# Nanobody mutants against a DUF4326 domain-containing protein

The surface this nanobody covers is made of two helices and nearby loops, with hydrophobic side chains lying beside exposed aspartates. It belongs to a DUF4326 domain-containing protein, of which the sequence here may be a single domain. All structures and binding effects are computed, not measured, and may be mistaken.

Target: MIGRILNKHKDNITQDAVYIGRGSSWGNPFVIGKDGTRAEVVQKYYEWILQNEKLLSRLDELKGKDLVCFCSPQLCHGDVLLDLIYQ

Starting nanobody: QVQLVETGGGLVQTGGSLRLSCKASGRTLDDYTVGWFRQAPGKERDFVAKIFWAIGRTTYADSVKGRFTISRDNASNMVYLLMNNLKPEDTAVYYCAAVARSRGAGLLREYVDYWGQGTQVTVSS

In silico complex, binder last:
Amino acid sequence: MIGRILNKHKDNITQDAVYIGRGSSWGNPFVIGKDGTRAEVVQKYYEWILQNEKLLSRLDELKGKDLVCFCSPQLCHGDVLLDLIYQ
Amino acid sequence: QVQLVETGGGLVQTGGSLRLSCKASGRTLDDYTVGWFRQAPGKERDFVAKIFWAIGRTTYADSVKGRFTISRDNASNMVYLLMNNLKPEDTAVYYCAAVARSRGAGLLREYVDYWGQGTQVTVSS
């Protein structure tokens, strides 16, 4: 099963879902407004994670699991993670 | 709701080039991954290329890497497939496809929300 991005407030969260929001190692260090528009901060996250070998080596931990944040359905860094996992 | 219309197909000789176009209407594509599939006679629709619209990241099937280029024009809601060094095995109906990014699957055939009608590409030897 392909994992999805779930909203912690809106969706039923599976037991093995992985939190990717603020405070996790997967969180987006770029801030909408300060670092750009929503699309620009997501682009910055993409470029940033591609230089982060430790996180890239951990992507397999996420495969097949739902990813949990507060951002769905808006564009967010979770979309980058899914693009990298299932390319 | 999104409508997708492909153009640019045709007959071309081996080694030739074509550029396919897909015009999207109805909604902005920021919430979608958009791309191309192809279906040869007697086969299923197979992935060719995709673009994660909001950030422009592209991915290709191994069989077309280095020969095909997917691109977008945000202002016109167009997606293009430039096909160079065409081979007879590239002969197929080419379909534009879109999947909402909220489904999490990238551009997997089973998860495609919208298909175009298709455009025929025929590569003669």
């Amino acid at each position: 099963m392909i994992g999805r991005i779930l909203n912690k407030h809106k969706d039923n969260i599976t037991q093995d879902a992985v939190y990717i929001g603020r405070g996790s190692s997967w969180g987006n260090p770029f801030v909408i407004g300060k670092d750009g528009t929503r699309a620009e901060v997501v682009q910055k996250y993409y470029e940033w994670i591609l230089q982060n070998e430790k996180l890239l080596s951990r992507l397999d931990e996420l495969k097949g699991k739902d990813l949990v944040c507060f951002c769905s359905p808006q564009l967010c860094h979770g979309d980058v993670l899914l693009d990298l996992i299932y390319q | 709701q999104v409508q997708l219309v492909e153009t640019g197909g045709g007959l071309v000789q081996t080694g030739g080039s074509l550029r396919l176009s897909c015009k999207a209407s109805g909604r902005t594509l920021d919430d979608y991954t958009v791309g191309w599939f192809r279906q040869a006679p007697g086969k299923e629709r197979d992935f060719v290329a995709k673009i994660f619209w909001a950030i422009g990241r592209t991915t290709y099937a191994d069989s077309v890497k280095g020969r095909f280029t997917i691109s977008r024009d945000n202002a016109s809601n167009m997606v293009y497939l430039l096909m160079n060094n065409l081979k007879p095995e590239d002969t197929a109906v080419y379909y534009c496809a879109a999947v909402a990014r909220s489904r999490g699957a990238g551009l997997l055939r089973e998860y495609v929300d919208y298909w175009g009608q298709g455009t025929q590409v025929t590569v003669s030897s």

Numbering runs sequentially along each chain, not by an antibody scheme. In the binder's CDR2, K50 forms a salt bridge with target D83, and F52 lies against target L75, D79 and D83. Binder A54 also touches L75, while I55 meets target V42, Q43 and Y46, sharing Y46 with binder R57. In CDR3, R101 pairs with target D79 and hydrogen-bonds to the backbone of target P73, and Y111 rests on target I2.

Every mutation is in the binder and is made on the baseline, the best design so far.

## 1. G104H

Swapping in G104H is predicted to leave binding about as strong as before. The CDR3 glycine only grazes target I2, G3, L82 and Y86, whereas histidine settles against I2. There is apparently room for a ring here, but little reward for it. The starting design remains the baseline.

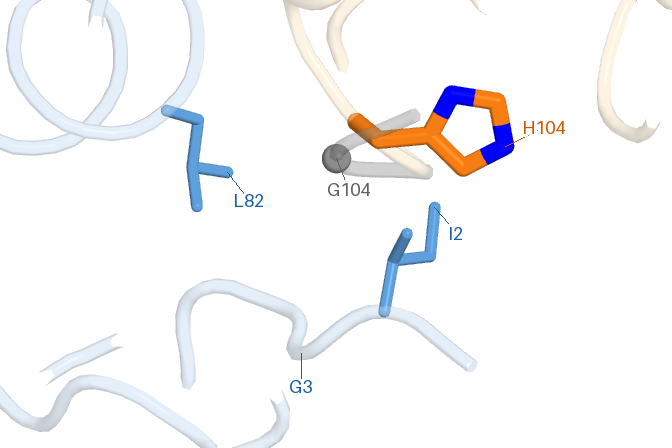
G104H beside target I2, G3 and L82, with the old residue in gray, the new one in orange and the target's residues in blue. Only one of the repeated predictions is pictured each time, with dashes for its possible hydrogen bonds; the text follows the consensus of the predictions, so the two can differ.

## 2. S102I

When S102I is introduced, the modeled complex is about equally tight. The CDR3 serine has no lasting contact with the target, and isoleucine reaches target P73. This hydrophobic contact with a loop may be too exposed to matter, and S102 stays.

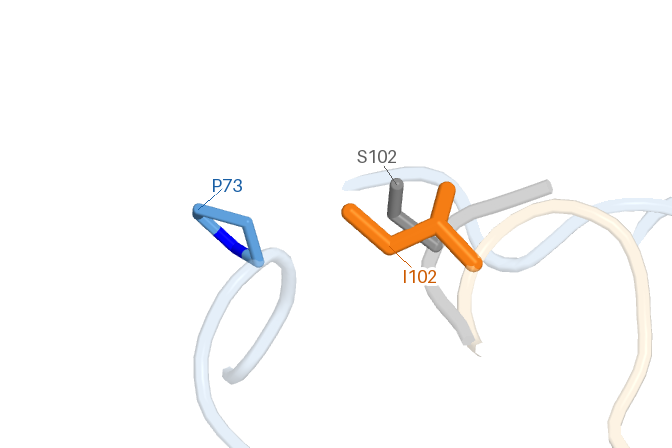
S102I beside target P73.

## 3. R57F

Versus the baseline, the R57F mutant is predicted to bind about equally well. Phenylalanine takes over the CDR2 arginine's contact with target Y46. Binder T59 gains target Q87, while binder I55 loses Y46. In this pose, either side chain seems able to cover the tyrosine. The mutation is not kept.

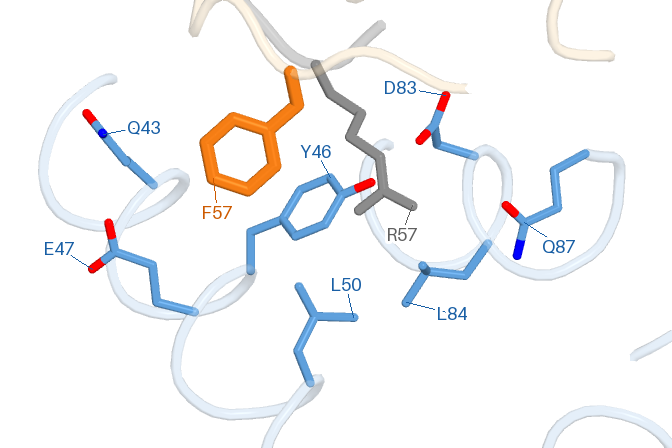
R57F among target residues including Y46, D83 and Q87.

## 4. I55M

The modeled complex suggests that I55M loosens binding. The CDR2 isoleucine sits against V42, Q43 and Y46 on a target helix, and the mutant cannot be placed reliably. A compact, branched side chain may suit that helix better than flexible methionine, though no dependable new contacts confirm it. I55 stays.

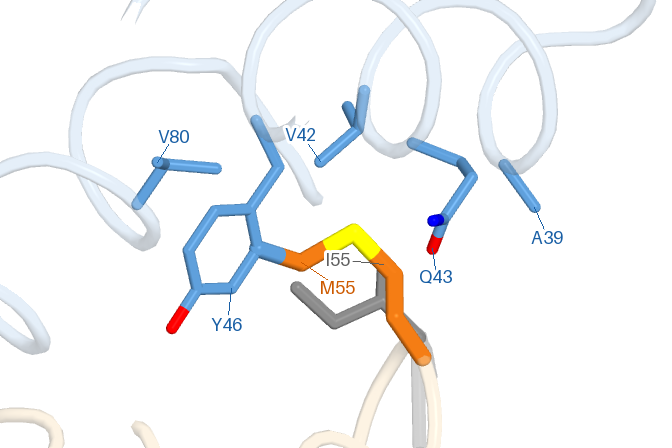
I55M near target V42, Q43 and Y46.

## 5. K50Y

Swapping in K50Y is expected to make a weaker binder. Lysine forms a salt bridge with target D83, which neutral tyrosine cannot do. The mutant's position on the target is uncertain, so the lost charge and the added bulk both remain possible causes. K50 stays.

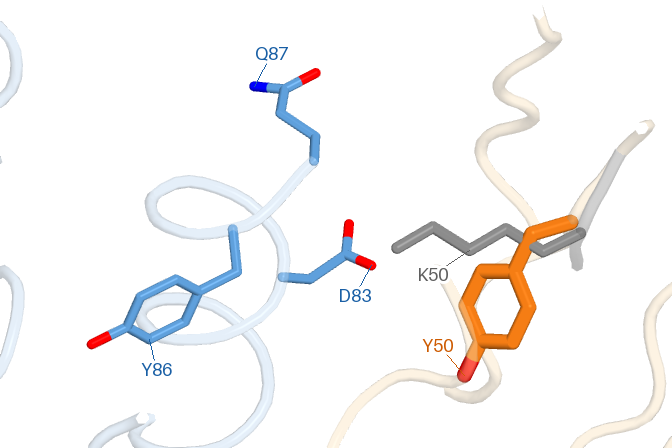
K50Y near target D83, Y86 and Q87, with the mutant laid onto the earlier design's pose.

## 6. G104S

When G104S is introduced, predicted binding is essentially unchanged. Serine, like histidine, replaces the glycine's glancing contacts with a steadier one to target I2. A small and a large side chain give the same result, suggesting a tolerant position. The baseline keeps glycine.

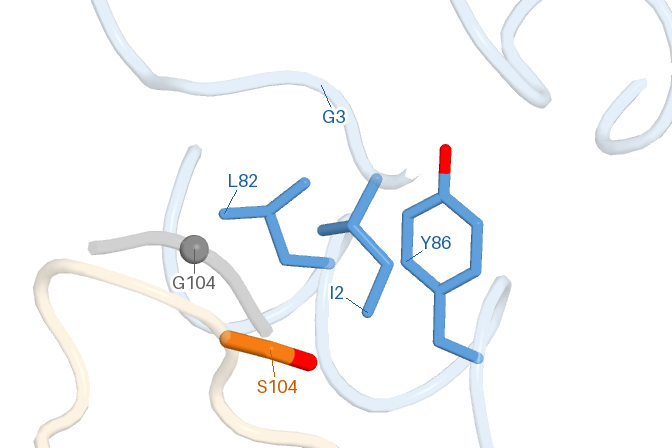
G104S beside target I2, G3, L82 and Y86.

## 7. V99G

Versus the baseline, the V99G mutant is probably the stronger binder. Neither residue has a steady target contact at this position near the start of CDR3, but binder F52 now reaches target V80. Glycine may give the loop the room or flexibility to let its neighbors seat more closely. V99G joins the baseline.

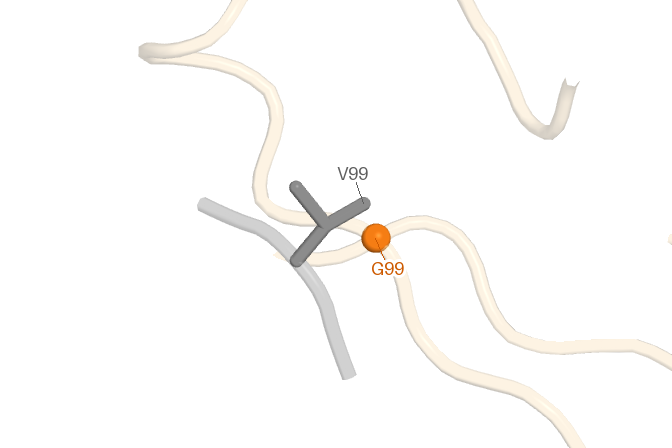
V99G, with no target residue close enough to be drawn.

## 8. R103V

The modeled complex suggests that R103V tightens binding. The CDR3 arginine only brushes target I2, while valine sits against it, a natural pairing of hydrophobic side chains.

The pose also shifts. Binder R57 gains a salt bridge with target D83, binder D31 reaches target L75, and binder A54 moves from L75 to target A39. Binder R101 leaves L75, and binder L108 leaves target Y86. The benefit may come from this rearrangement as much as from the valine's own contact. R103V is carried forward.

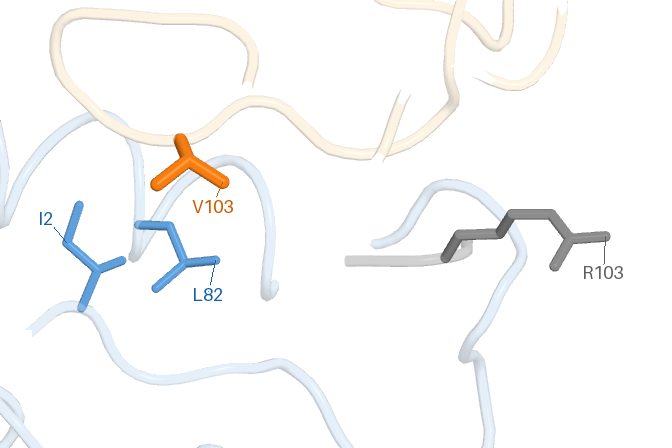
R103V near target I2 and L82, with the old binder laid onto the new pose.

## 9. W53I

Swapping in W53I is predicted to make a stronger binder. Neither side chain holds a steady target contact from this CDR2 position, and a backbone hydrogen bond between binder A105 and target Y86 is lost. The contacts do not explain the gain, though an effect on loop shape is possible. W53I joins the baseline.

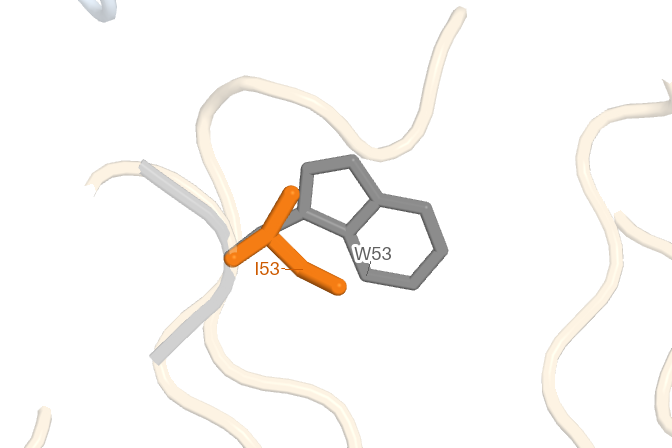
W53I, with no target residue close enough to be drawn.

## 10. Y111T

When Y111T is introduced, the modeled complex is much weaker. In the current pose, this CDR3 tyrosine only skims target R4, and threonine makes no stable contact.

The larger changes lie elsewhere. Binder D31 loses target R38, binder F52 loses target V80, and binder A54 slips from target A39 back to L75, although binder I55 gains target Q43. The ring may support the binder's own loops. Y111 stays.

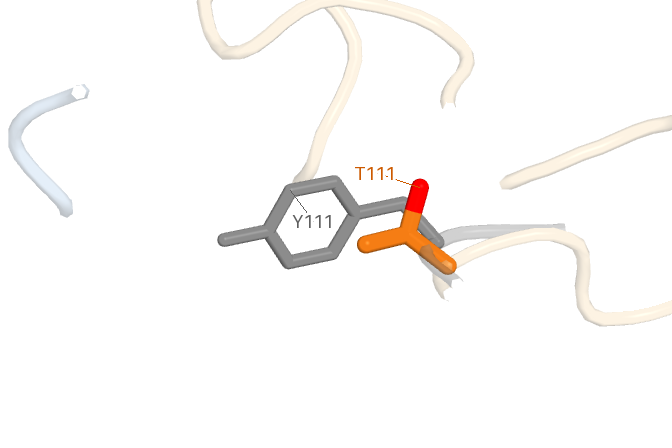
Y111T, with the old binder laid onto the new pose and no target residue close enough to be drawn.

## 11. R101L

Versus the baseline, the R101L mutant is predicted to bind far more weakly. Arginine lies against target I5, hydrogen-bonds to the backbone of target P73 and Q74, and forms a salt bridge with D79. Leucine merely touches D79, offering neither a charge nor a side-chain hydrogen-bond donor.

Binder D31, A54 and V103 also lose target R38, V42 and I2, respectively, while I55 gains Q43. The arginine seems to anchor the wider interface, and it stays.

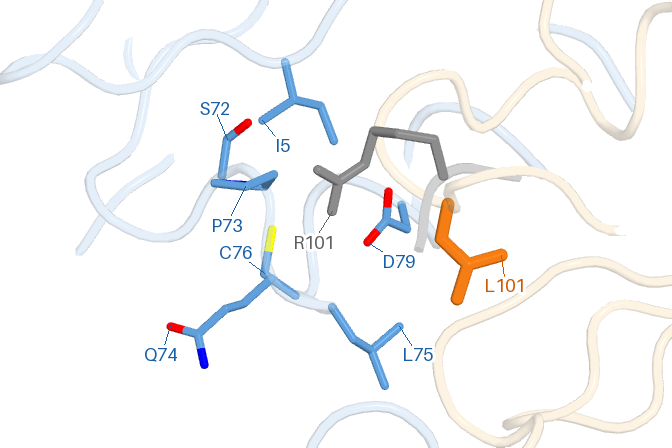
R101L among target residues including I5, P73, Q74 and D79.

## 12. G99V

The modeled complex suggests that G99V, which restores the original valine, greatly loosens binding. Again neither residue makes steady contact with the target. Binder D31 loses target R38, and binder A54 trades target A39 and V42 for L75. As in mutant 7, the result fits an indirect effect on how the loops sit. G99 stays.

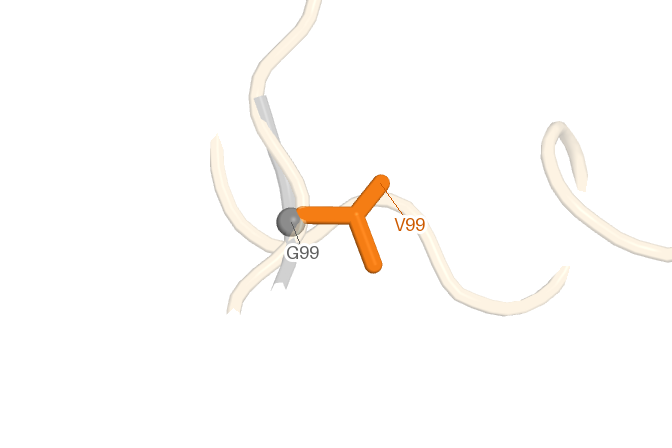
G99V, with the old binder laid onto the new pose and no target residue close enough to be drawn.

## 13. A100I

Swapping in A100I is expected to strengthen binding. The CDR3 alanine is only just within reach of target P73, Q74, L75 and D79. The larger isoleucine rests on L75, plausibly burying more of that hydrophobic side chain.

Binder K50 regains its salt bridge with target D83, and binder I55 regains target V42. Binder R101 fits more closely against D79 but gives up its hydrogen bond to P73. A100I joins the baseline.

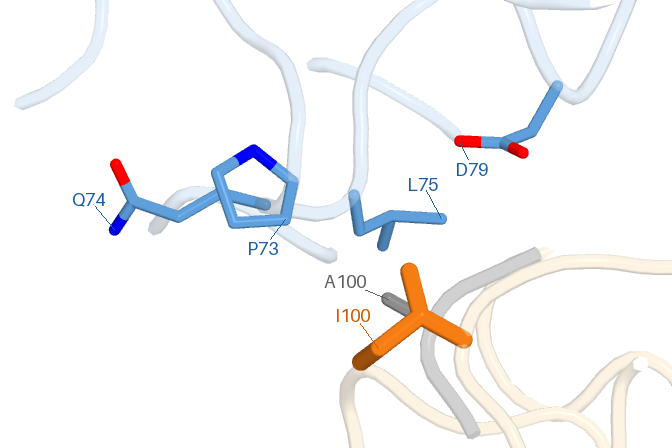
A100I beside target P73, Q74, L75 and D79.

## 14. V103P

When V103P is introduced, the complex is predicted to be much weaker. Valine now lies against target I2 and Y86, and no trustworthy arrangement emerges for the proline mutant. Proline is also nonpolar, but it restricts the backbone and lacks an amide hydrogen, so it may distort this stretch of CDR3. V103 stays.

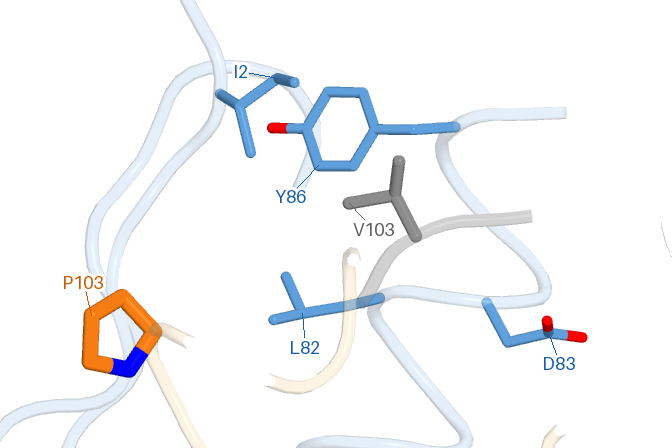
V103P near target I2, L82, D83 and Y86, with the mutant laid onto the earlier design's pose.

## 15. F52W

Versus the baseline, the F52W mutant is probably a much weaker binder. Phenylalanine nestles among target V42, L75, D79, V80 and D83. Tryptophan keeps L75, D79 and V80, but exchanges V42 and D83 for Y46.

Binder R57 gains a hydrogen bond to Y46 and loses its close fit against D83, while binder A54 and V103 lose target V42 and Y86, respectively. The larger ring appears to disturb a snug site. F52 stays.

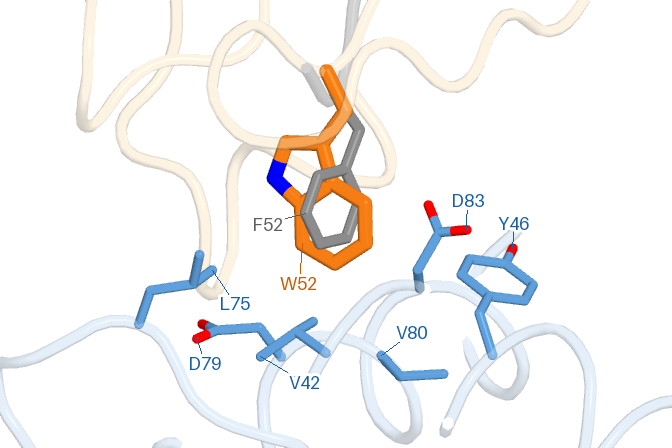
F52W among target V42, Y46, L75, D79, V80 and D83.

## 16. R57L

The modeled complex suggests that R57L sharply loosens binding. Leucine keeps the contact with target Y46 but loses the salt bridge with D83. Binder D31, A54 and V103 also come away from target R38, V42 and Y86, respectively.

R57F was tolerated before this salt bridge formed, so the charge probably matters more in the shifted pose, although the two replacements also differ in shape. R57 stays.

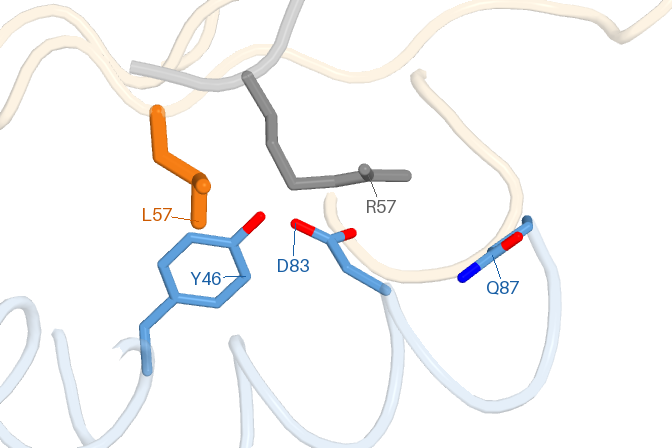
R57L near target Y46, D83 and Q87.

## 17. F52L

Swapping in F52L is predicted to leave a weaker binder. Leucine makes only faint contact with target L75 and D79, giving up V42, V80 and D83. Binder K50 loses its salt bridge, R101 its close fit against D79, and V103 its contact with target Y86. New contacts from binder I55 to target Q43 and binder I100 to target Q74 evidently do not compensate.

Leucine seems too small for the site, as tryptophan seems too large. F52 stays.

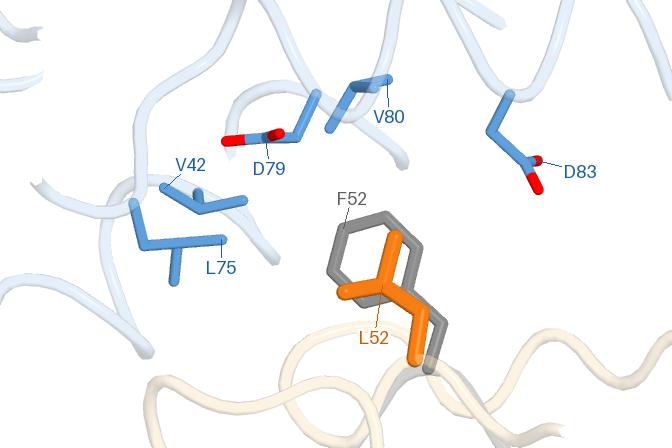
F52L among target V42, L75, D79, V80 and D83.

## The final design

The best design is mutant 13, which carries W53I/V99G/A100I/R103V. It is predicted to bind far better than the starting nanobody, and its interface is modeled with confidence.

Final nanobody: QVQLVETGGGLVQTGGSLRLSCKASGRTLDDYTVGWFRQAPGKERDFVAKIFIAIGRTTYADSVKGRFTISRDNASNMVYLLMNNLKPEDTAVYYCAAGIRSVGAGLLREYVDYWGQGTQVTVSS

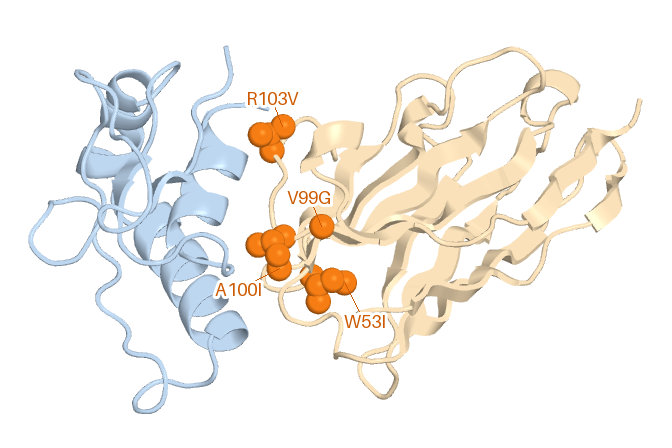
The whole final complex, with the target in pale blue, the binder in pale orange and the side chains that differ from the start as orange spheres.

## What this target wants from a binder

The predictions favor a hydrophobic center flanked by positive charges. Binder F52 fills the site among target V42, L75 and V80, where phenylalanine does better than a larger or a smaller side chain. Binder K50 and R57 pair with target D83, while R101 pairs with target D79 and hydrogen-bonds to the Q74 backbone.

Around this center, branched hydrophobic residues are favored: binder I55 on target V42 and Y46, I100 on L75, and V103 on I2 and Y86. Binder D31 and A54 cover the helix at target R38, A39 and V42, and the backbone of binder G104 and A105 hydrogen-bonds to that of target Y86. Away from steady contact, the models prefer G99, I53 and Y111, perhaps for their effects on loop shape.

The changes to avoid, by these predictions, are removing the charges at binder positions 50, 57 and 101 in the final pose, resizing F52, and placing methionine at 55, valine at 99, proline at 103 or threonine at 111. The extra contacts tried at 102 and 104 bring no predicted gain.